The target is bacilliredoxin BH1716, a protein from the bacterium Halalkalibacterium halodurans. The site is a mostly helical surface with adjoining loops, where nonpolar patches lie among charged side chains.

Target sequence: MSMHYEDYMRQVVEPMRRELTERGFKELLTPEEVEQYMESAEGTTLVVINSVCGCAAGLARPAAVTSLAHDKHPDHLVTVFAGQEKEATAKMREYLAPNPPSSPSMALFKGKELVHFIPREEIEGAEPEALIRRLAMAYNEHCE

The starting design is a 72-residue minibinder that meets the target with two helices: HRPMTPSERRLERILAIQRRARRIARRLAPRQLRRYERSLGHKLPPRQRRRQGMQFVTSIAVGLLGRMLPDQ

In silico complex, binder last:
Amino acid sequence: MSMHYEDYMRQVVEPMRRELTERGFKELLTPEEVEQYMESAEGTTLVVINSVCGCAAGLARPAAVTSLAHDKHPDHLVTVFAGQEKEATAKMREYLAPNPPSSPSMALFKGKELVHFIPREEIEGAEPEALIRRLAMAYNEHCE
Amino acid sequence: HRPMTPSERRLERILAIQRRARRIARRLAPRQLRRYERSLGHKLPPRQRRRQGMQFVTSIAVGLLGRMLPDQ
């Protein structure tokens, strides 16, 4: 059972990772990688809290990817995968305080300062175009 | 009557490309879903089938966007 579950999850999850990594997101797989990145971060970073759920597949990942074609966009792109890298995700959520845990979610940082946060509740049920516009507007305000 | 800025025009083009990619993906996803069901050996229950179909639409659309968006 556990070997079949792990193989199954790897096959389901891998395309979801590639949707982001093939578009320039760096996966942060351990709490040490998250801390090392966030403590040294300069400029702007878009963080995607990835998830297997349908609103990540239908909305969060596509909107994040599409928004990057905007003329102002973040300097850096990183992602953690909720439910898969649980410790890395928990470490990233420390930088999102006091927002409660939310997956999927998207966050824009200036250095370590959270400047825009889109929780699951505001992703689920959103129109794709509205989510893309919201990201683009956050980039207009905070990115070069 | 304020004219659109260059940034606003770019965003509208991006959204048009996203809509086109989704339209193409919606046409292609049913075949991929049927292929998936054949590999499972059974049809998915209706709610699961709808969810899986949307995941194929999204996956195909994201792949298309990588080729269709001007700045990669």
């Amino acid at each position: 059972m556990s070997m079949h579950y792990e193989d199954y999850m790897r096959q389901v999850v891998e395309p979801m990772r590639r949707e982001l990594t093939e578009r320039g997101f760096k996966e942060l797989l351990t709490p040490e990688e998250v801390e090392q990145y966030m403590e040294s971060a300069e400029g702007t970073t878009l963080v995607v809290i990835n998830s297997v759920c349908g609103c990540a597949a239908g909305l969060a990942r596509p909107a994040a990817v599409t928004s990057l074609a905007h003329d102002k966009h973040p300097d850096h792109l990183v992602t953690v995968f909720a439910g898969q890298e649980k410790e890395a995700t928990a470490k990233m959520r420390e930088y999102l305080a006091p927002n409660p845990p939310s997956s999927p979610s998207m966050a824009l940082f200036k250095g370590k300062e959270l400047v825009h946060f889109i929780p699951r509740e505001e992703i689920e049920g959103a129109e794709p175009e509205a989510l893309i516009r919201r990201l683009a507007m956050a980039y207009n305000e905070h990115c070069e | 009557h304020r004219p659109m800025t260059p940034s606003e025009r770019r965003l509208e083009r991006i959204l048009a490309i996203q809509r086109r990619a989704r339209r193409i993906a919606r046409r292609l996803a049913p075949r991929q879903l049927r292929r998936y069901e054949r590999s499972l050996g059974h049809k998915l229950p209706p709610r699961q089938r709808r969810r899986q179909g949307m995941q194929f639409v999204t996956s195909i659309a994201v792949g298309l966007l990588g080729r269709m968006l001007p700045d990669q």

Each mutant is built on and compared with the best design so far, called the working design. All structures and binding changes come from computer prediction, not laboratory measurement.

## Mutant 1

What happens to binding when the binder carries p.Ser7Lys + p.Ser59Ala + p.Gln72Val?

Result: Predicted binding deteriorates. Originally, binder Ser7 in helix 1 hydrogen-bonds to target Asp71, Ser59 in helix 2 grazes target Glu19, and the terminal Gln72 has no lasting partner. The mutant cannot be placed reliably on the target, so no single substitution takes the blame.

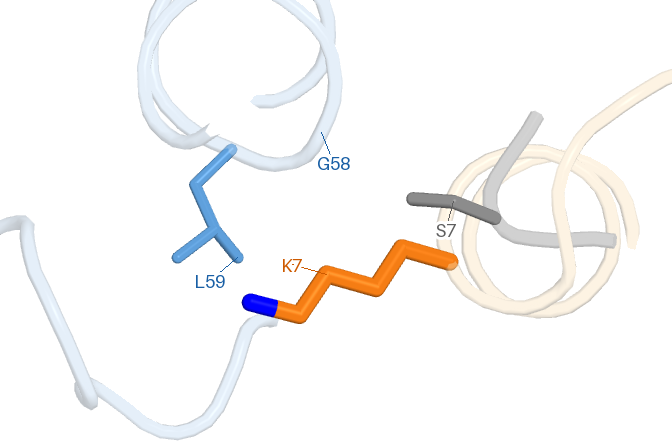
The p.Ser7Lys site with the old binder overlaid on the new pose: old side chain gray, new one orange, and target Gly58 and Leu59 blue. Dashes in these pictures mark polar contacts in a single prediction; the text goes by what most predictions agree on, which may be fewer bonds.

## Mutant 2

On a budget that covers only improved binders, does p.Arg10Phe + p.Leu11His + p.Ser59Arg qualify?

Result: It doesn't; predicted binding goes down. In helix 1, binder Arg10 normally hydrogen-bonds to the backbone of target Ala69, while Leu11 rests against target Ala136. Disturbing these contacts may matter, as may the bulkier residue 59, but the new pose is too uncertain to tell.

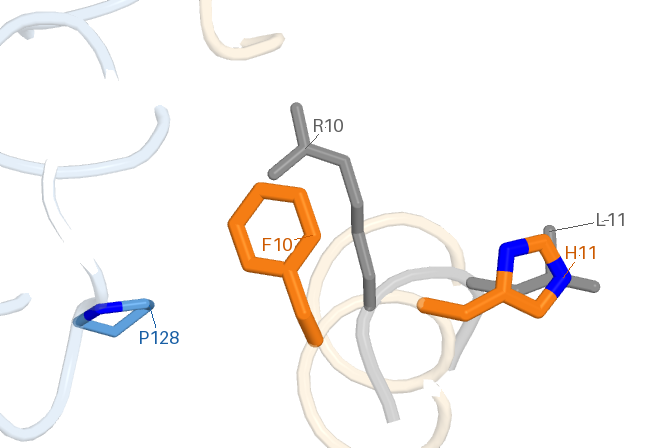
The p.Arg10Phe + p.Leu11His sites and target Pro128, with the old binder overlaid on the new pose.

## Mutant 3

Does p.Thr58Ser gain or lose affinity compared with the working design?

Result: It gains a great deal of predicted affinity and becomes the working design. Binder Thr58, in helix 2, lies against target Ala57, Gly58 and Pro62. Serine, one methyl group smaller, keeps the hydrogen bond to the Ala57 backbone and adds one to target Glu19. Binder Gln55 now bonds to Glu19 too, and binder Arg22 to the target's Gly58 backbone. Removing the methyl plausibly lets these polar groups settle together.

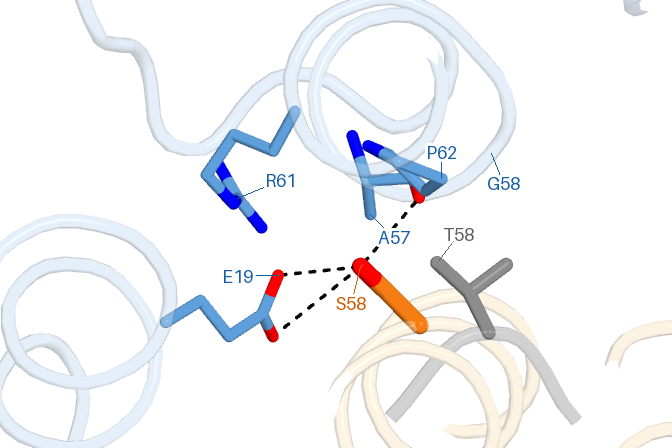
Binder p.Thr58Ser with target Glu19, Ala57, Gly58, Arg61 and Pro62.

## Mutant 4

How does binding respond to p.Ser59Thr?

Result: Predicted binding stays level, and the substitution is set aside. Threonine retains a hydroxyl, and binder residue 59 keeps its side-chain and backbone hydrogen bonds to target Glu19.

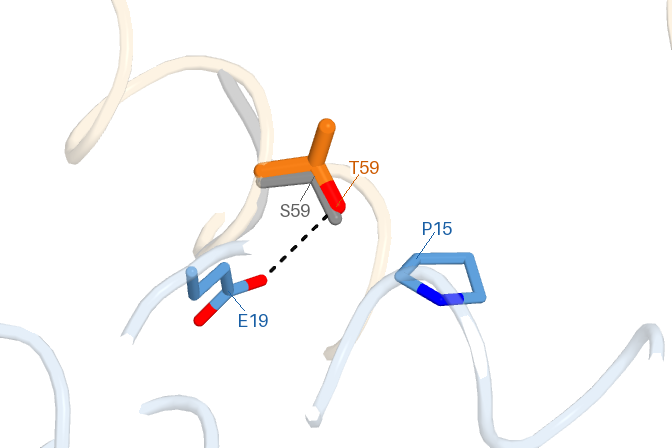
Binder p.Ser59Thr with target Pro15 and Glu19.

## Mutant 5

If only stronger binding counts, does p.Ser58Met qualify?

Result: It doesn't; predicted binding drops sharply. Methionine touches target Ala57, Gly58 and Pro62 but gives up serine's hydrogen bonds, and binder Arg22 loses its bond to the target backbone. This spot appears to suit a small polar group better than nonpolar bulk.

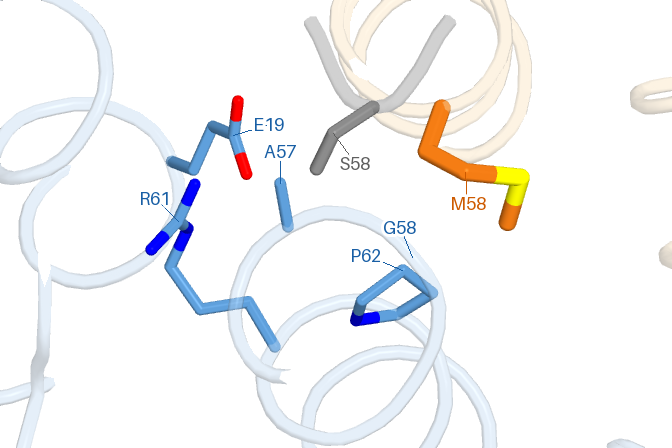
Binder p.Ser58Met with target Glu19, Ala57, Gly58, Arg61 and Pro62.

## Mutant 6

Is affinity gained or lost with p.Arg10Lys + p.Ile14Thr + p.Leu65Ala?

Result: Predicted affinity falls steeply. In the working design, binder Arg10 bonds to the target's Ala69 backbone, Ile14 covers target Thr66 and Ala69, and Leu65 brushes target Pro62 and Thr66. Lysine keeps the charge, while the other substitutions remove nonpolar surface. With no dependable pose, the cause remains open.

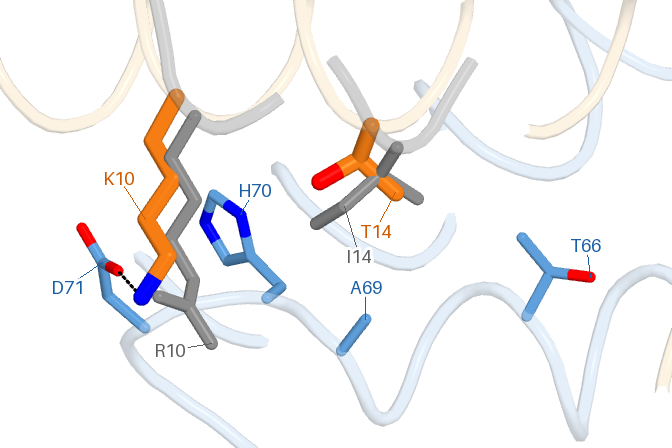
Binder p.Arg10Lys + p.Ile14Thr with target Thr66, Ala69, His70 and Asp71.

## Mutant 7

What happens to binding with p.Ser59Val?

Result: Predicted binding deteriorates badly. Valine still touches target Glu19 but no longer hydrogen-bonds to it. Since the similarly shaped threonine is tolerated, the missing hydroxyl is the likely cause.

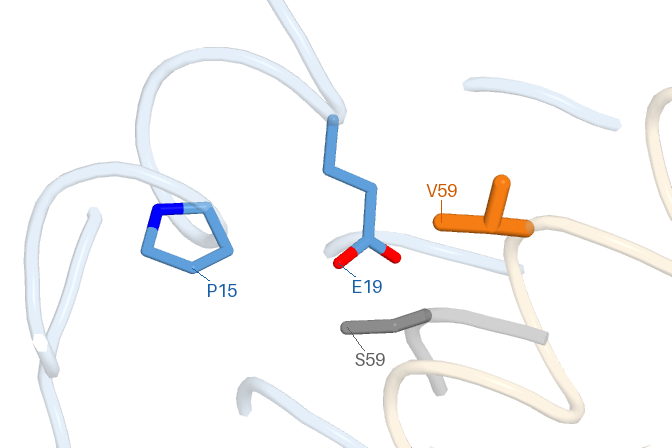
Binder p.Ser59Val with target Pro15 and Glu19.

## Mutant 8

Does p.Gln18His + p.Lys43Arg + p.Ser59Thr earn a place in a budget reserved for improvements?

Result: It does; predicted binding goes up, and all three substitutions enter the working design. In helix 1, His18 keeps glutamine's contacts with target Thr66 and Ile132, reaches target Pro62 and adds a hydrogen bond to Thr66. Binder loop residue 43 has no steady partner before or after, and Thr59 alone is neutral. That suggests a role for histidine, although this mutant does not isolate it.

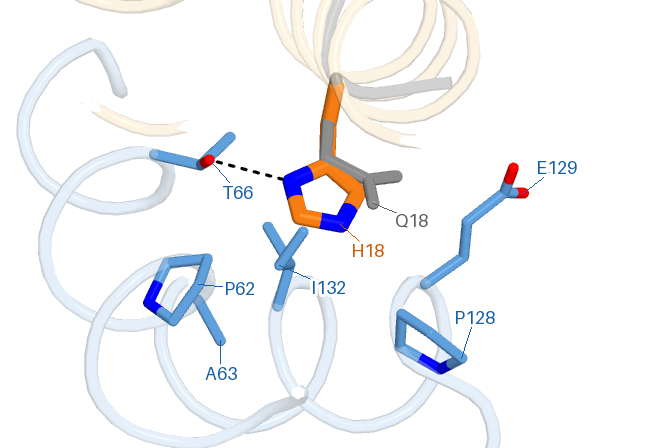
Binder p.Gln18His with target Pro62, Ala63, Thr66, Pro128, Glu129 and Ile132.

## Mutant 9

Does p.His18Asn gain or lose affinity?

Result: Neither; predicted affinity is conserved, and His18 stays. Asparagine loses touch with target Pro62 but still hydrogen-bonds to target Thr66 and contacts Ile132, so the ring itself seems dispensable.

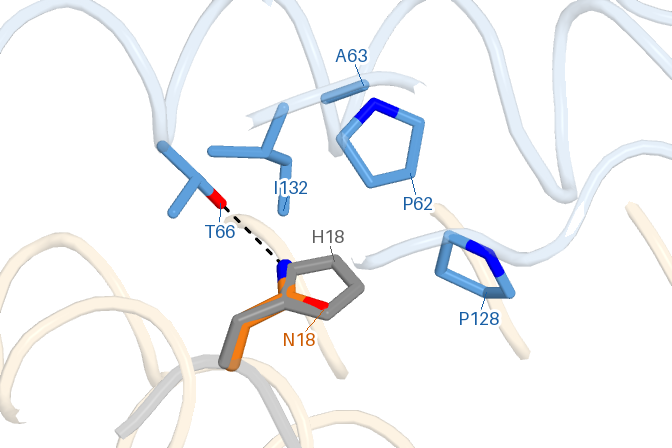
Binder p.His18Asn with target Pro62, Ala63, Thr66, Pro128 and Ile132.

## Mutant 10

What does p.Gly66Asn do to binding?

Result: Predicted binding stays level, so glycine remains. The new helix 2 side chain only skims target Arg23 and Val65. Binder His18 loses its hydrogen bond to target Thr66, suggesting that this bond is not essential.

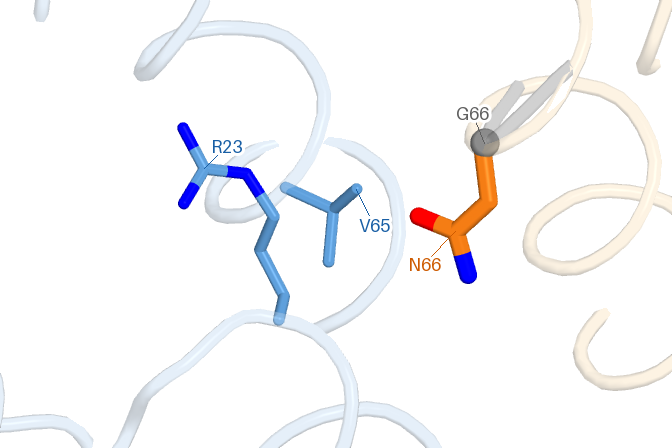
Binder p.Gly66Asn with target Arg23 and Val65.

## Mutant 11

Does p.Leu15Tyr qualify as an improvement worth paying for?

Result: It doesn't; predicted binding goes down. Like leucine, tyrosine reaches from helix 1 to target Glu129, Ile132 and Arg133. It adds a hydrogen bond to Arg133, but binder Glu12 loses its salt bridge to that residue, and binder Ile14 and His18 also lose contacts. The larger ring may unsettle its neighbors.

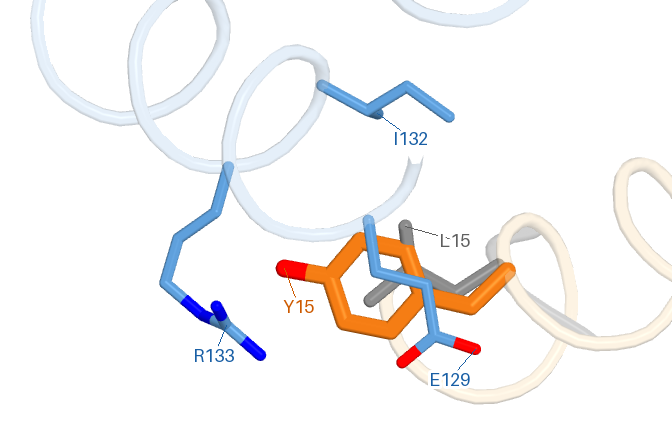
Binder p.Leu15Tyr with target Glu129, Ile132 and Arg133.

## Mutant 12

Does affinity rise or fall with p.Leu69Thr?

Result: Predicted affinity falls a long way. Binder Leu69, in the loop after helix 2, nestles against target Thr66 and Ala69, whereas threonine makes no lasting contact. The shorter, more polar side chain probably cannot cover this patch.

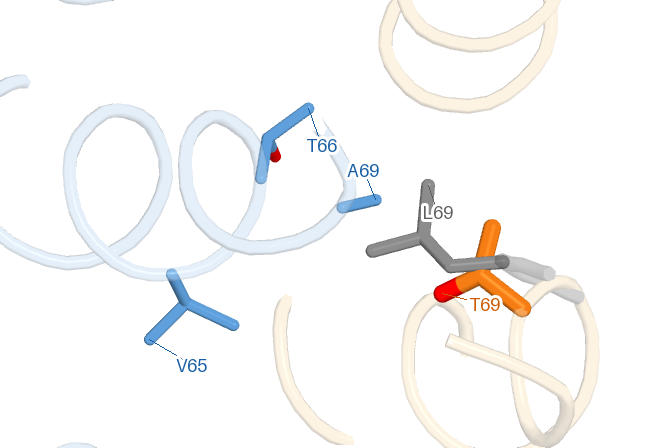
Binder p.Leu69Thr with target Val65, Thr66 and Ala69.

## Mutant 13

How does binding fare when the binder carries p.Leu15Asn?

Result: Predicted binding stays level, and Leu15 is retained. Asparagine keeps only the contact with target Glu129, while binder Leu11 picks up target Arg133, which may compensate.

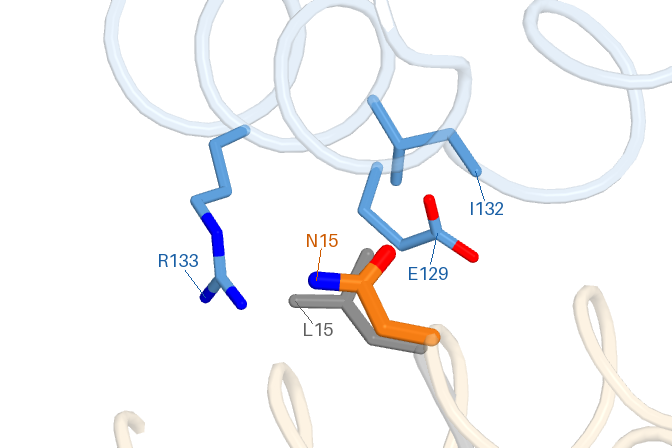
Binder p.Leu15Asn with target Glu129, Ile132 and Arg133.

## Mutant 14

With room only for better binders, does p.Ser7Asn + p.Leu15Asp + p.Arg22Leu make the cut?

Result: It doesn't; predicted binding plunges. The substitutions replace the binder side chains that hydrogen-bond to target Asp71 and the Gly58 backbone, and put a negative charge where leucine meets target Glu129. Repulsion is plausible, but there is no trustworthy pose to support it.

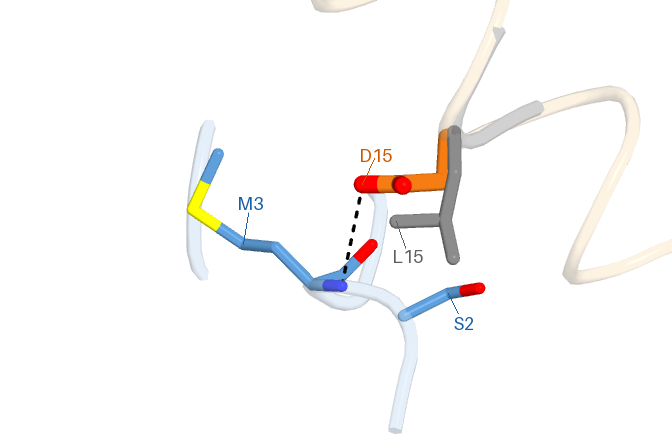
The p.Leu15Asp site and target Ser2 and Met3, with the old binder overlaid on the new pose.

## Mutant 15

Does p.Arg22Glu gain or lose affinity?

Result: It gains predicted affinity and is carried forward. Binder Arg22, in helix 1, bonds to the target's Gly58 backbone and leans on target Pro128, while glutamate only grazes both. Elsewhere, binder Leu65 gains contact with target Val65. These contacts do not readily explain the improvement.

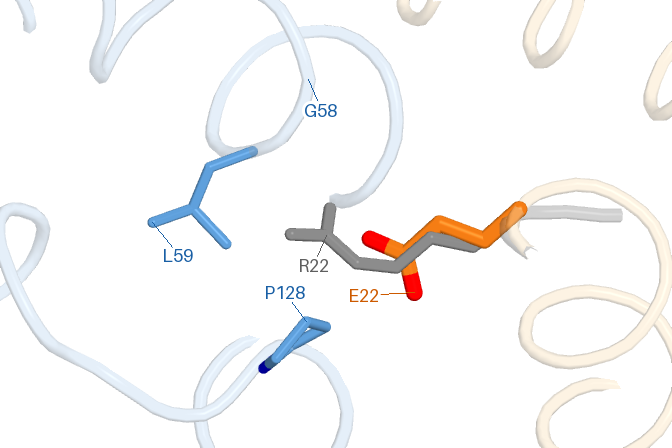
Binder p.Arg22Glu with target Gly58, Leu59 and Pro128.

## Mutant 16

What happens to binding with p.Ser7Tyr + p.Arg10Ile + p.His18Asp?

Result: Predicted binding deteriorates severely. The binder loses the side chains that bond to target Asp71 and Ala69, and gains a charge at a position facing the target's nonpolar Pro62 and Ile132. Any of these could hurt, and the modelled placement is too uncertain to separate them.

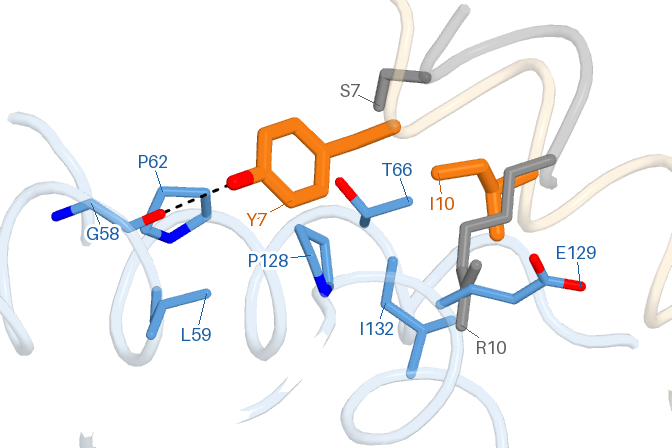
The p.Ser7Tyr + p.Arg10Ile sites and target residues including Gly58, Pro62, Thr66 and Ile132, with the old binder overlaid on the new pose.

## What the predictions favor

The best design carries p.Gln18His + p.Arg22Glu + p.Lys43Arg + p.Thr58Ser + p.Ser59Thr and is predicted to bind far better than the start.

Its sequence: HRPMTPSERRLERILAIHRRAERIARRLAPRQLRRYERSLGHRLPPRQRRRQGMQFVSTIAVGLLGRMLPDQ

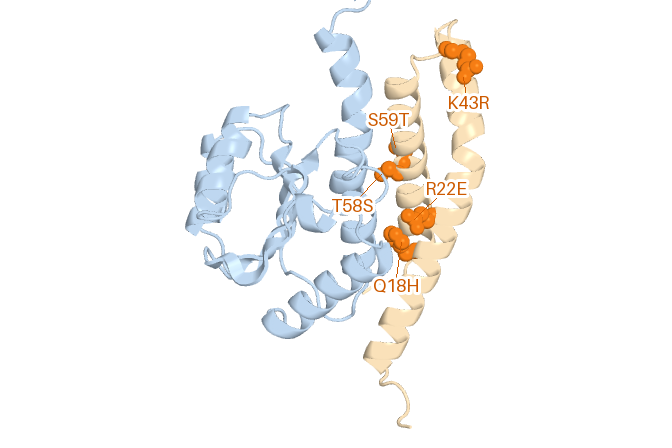
The whole final complex, with the target pale blue, the binder pale orange and side chains that differ from the start as orange spheres.

In binder helix 2, the predictions favor small hydroxyl side chains facing target Glu19: serine at 58, and serine or threonine at 59. Just beyond that helix, they favor leucine at 69 to cover target Val65, Thr66 and Ala69.

In binder helix 1, histidine or asparagine suits position 18, leucine or asparagine suits 15, and glutamate is preferred to arginine at 22. Binder Ser7, Arg10, Leu11 and Ile14 sit against the target's 66–71 stretch and Ala136. They seem worth keeping, although that evidence comes only from combined substitutions.

The predictions argue against extra bulk at binder position 58, losing the hydroxyl at 59, tyrosine at 15, and a short polar replacement for Leu69.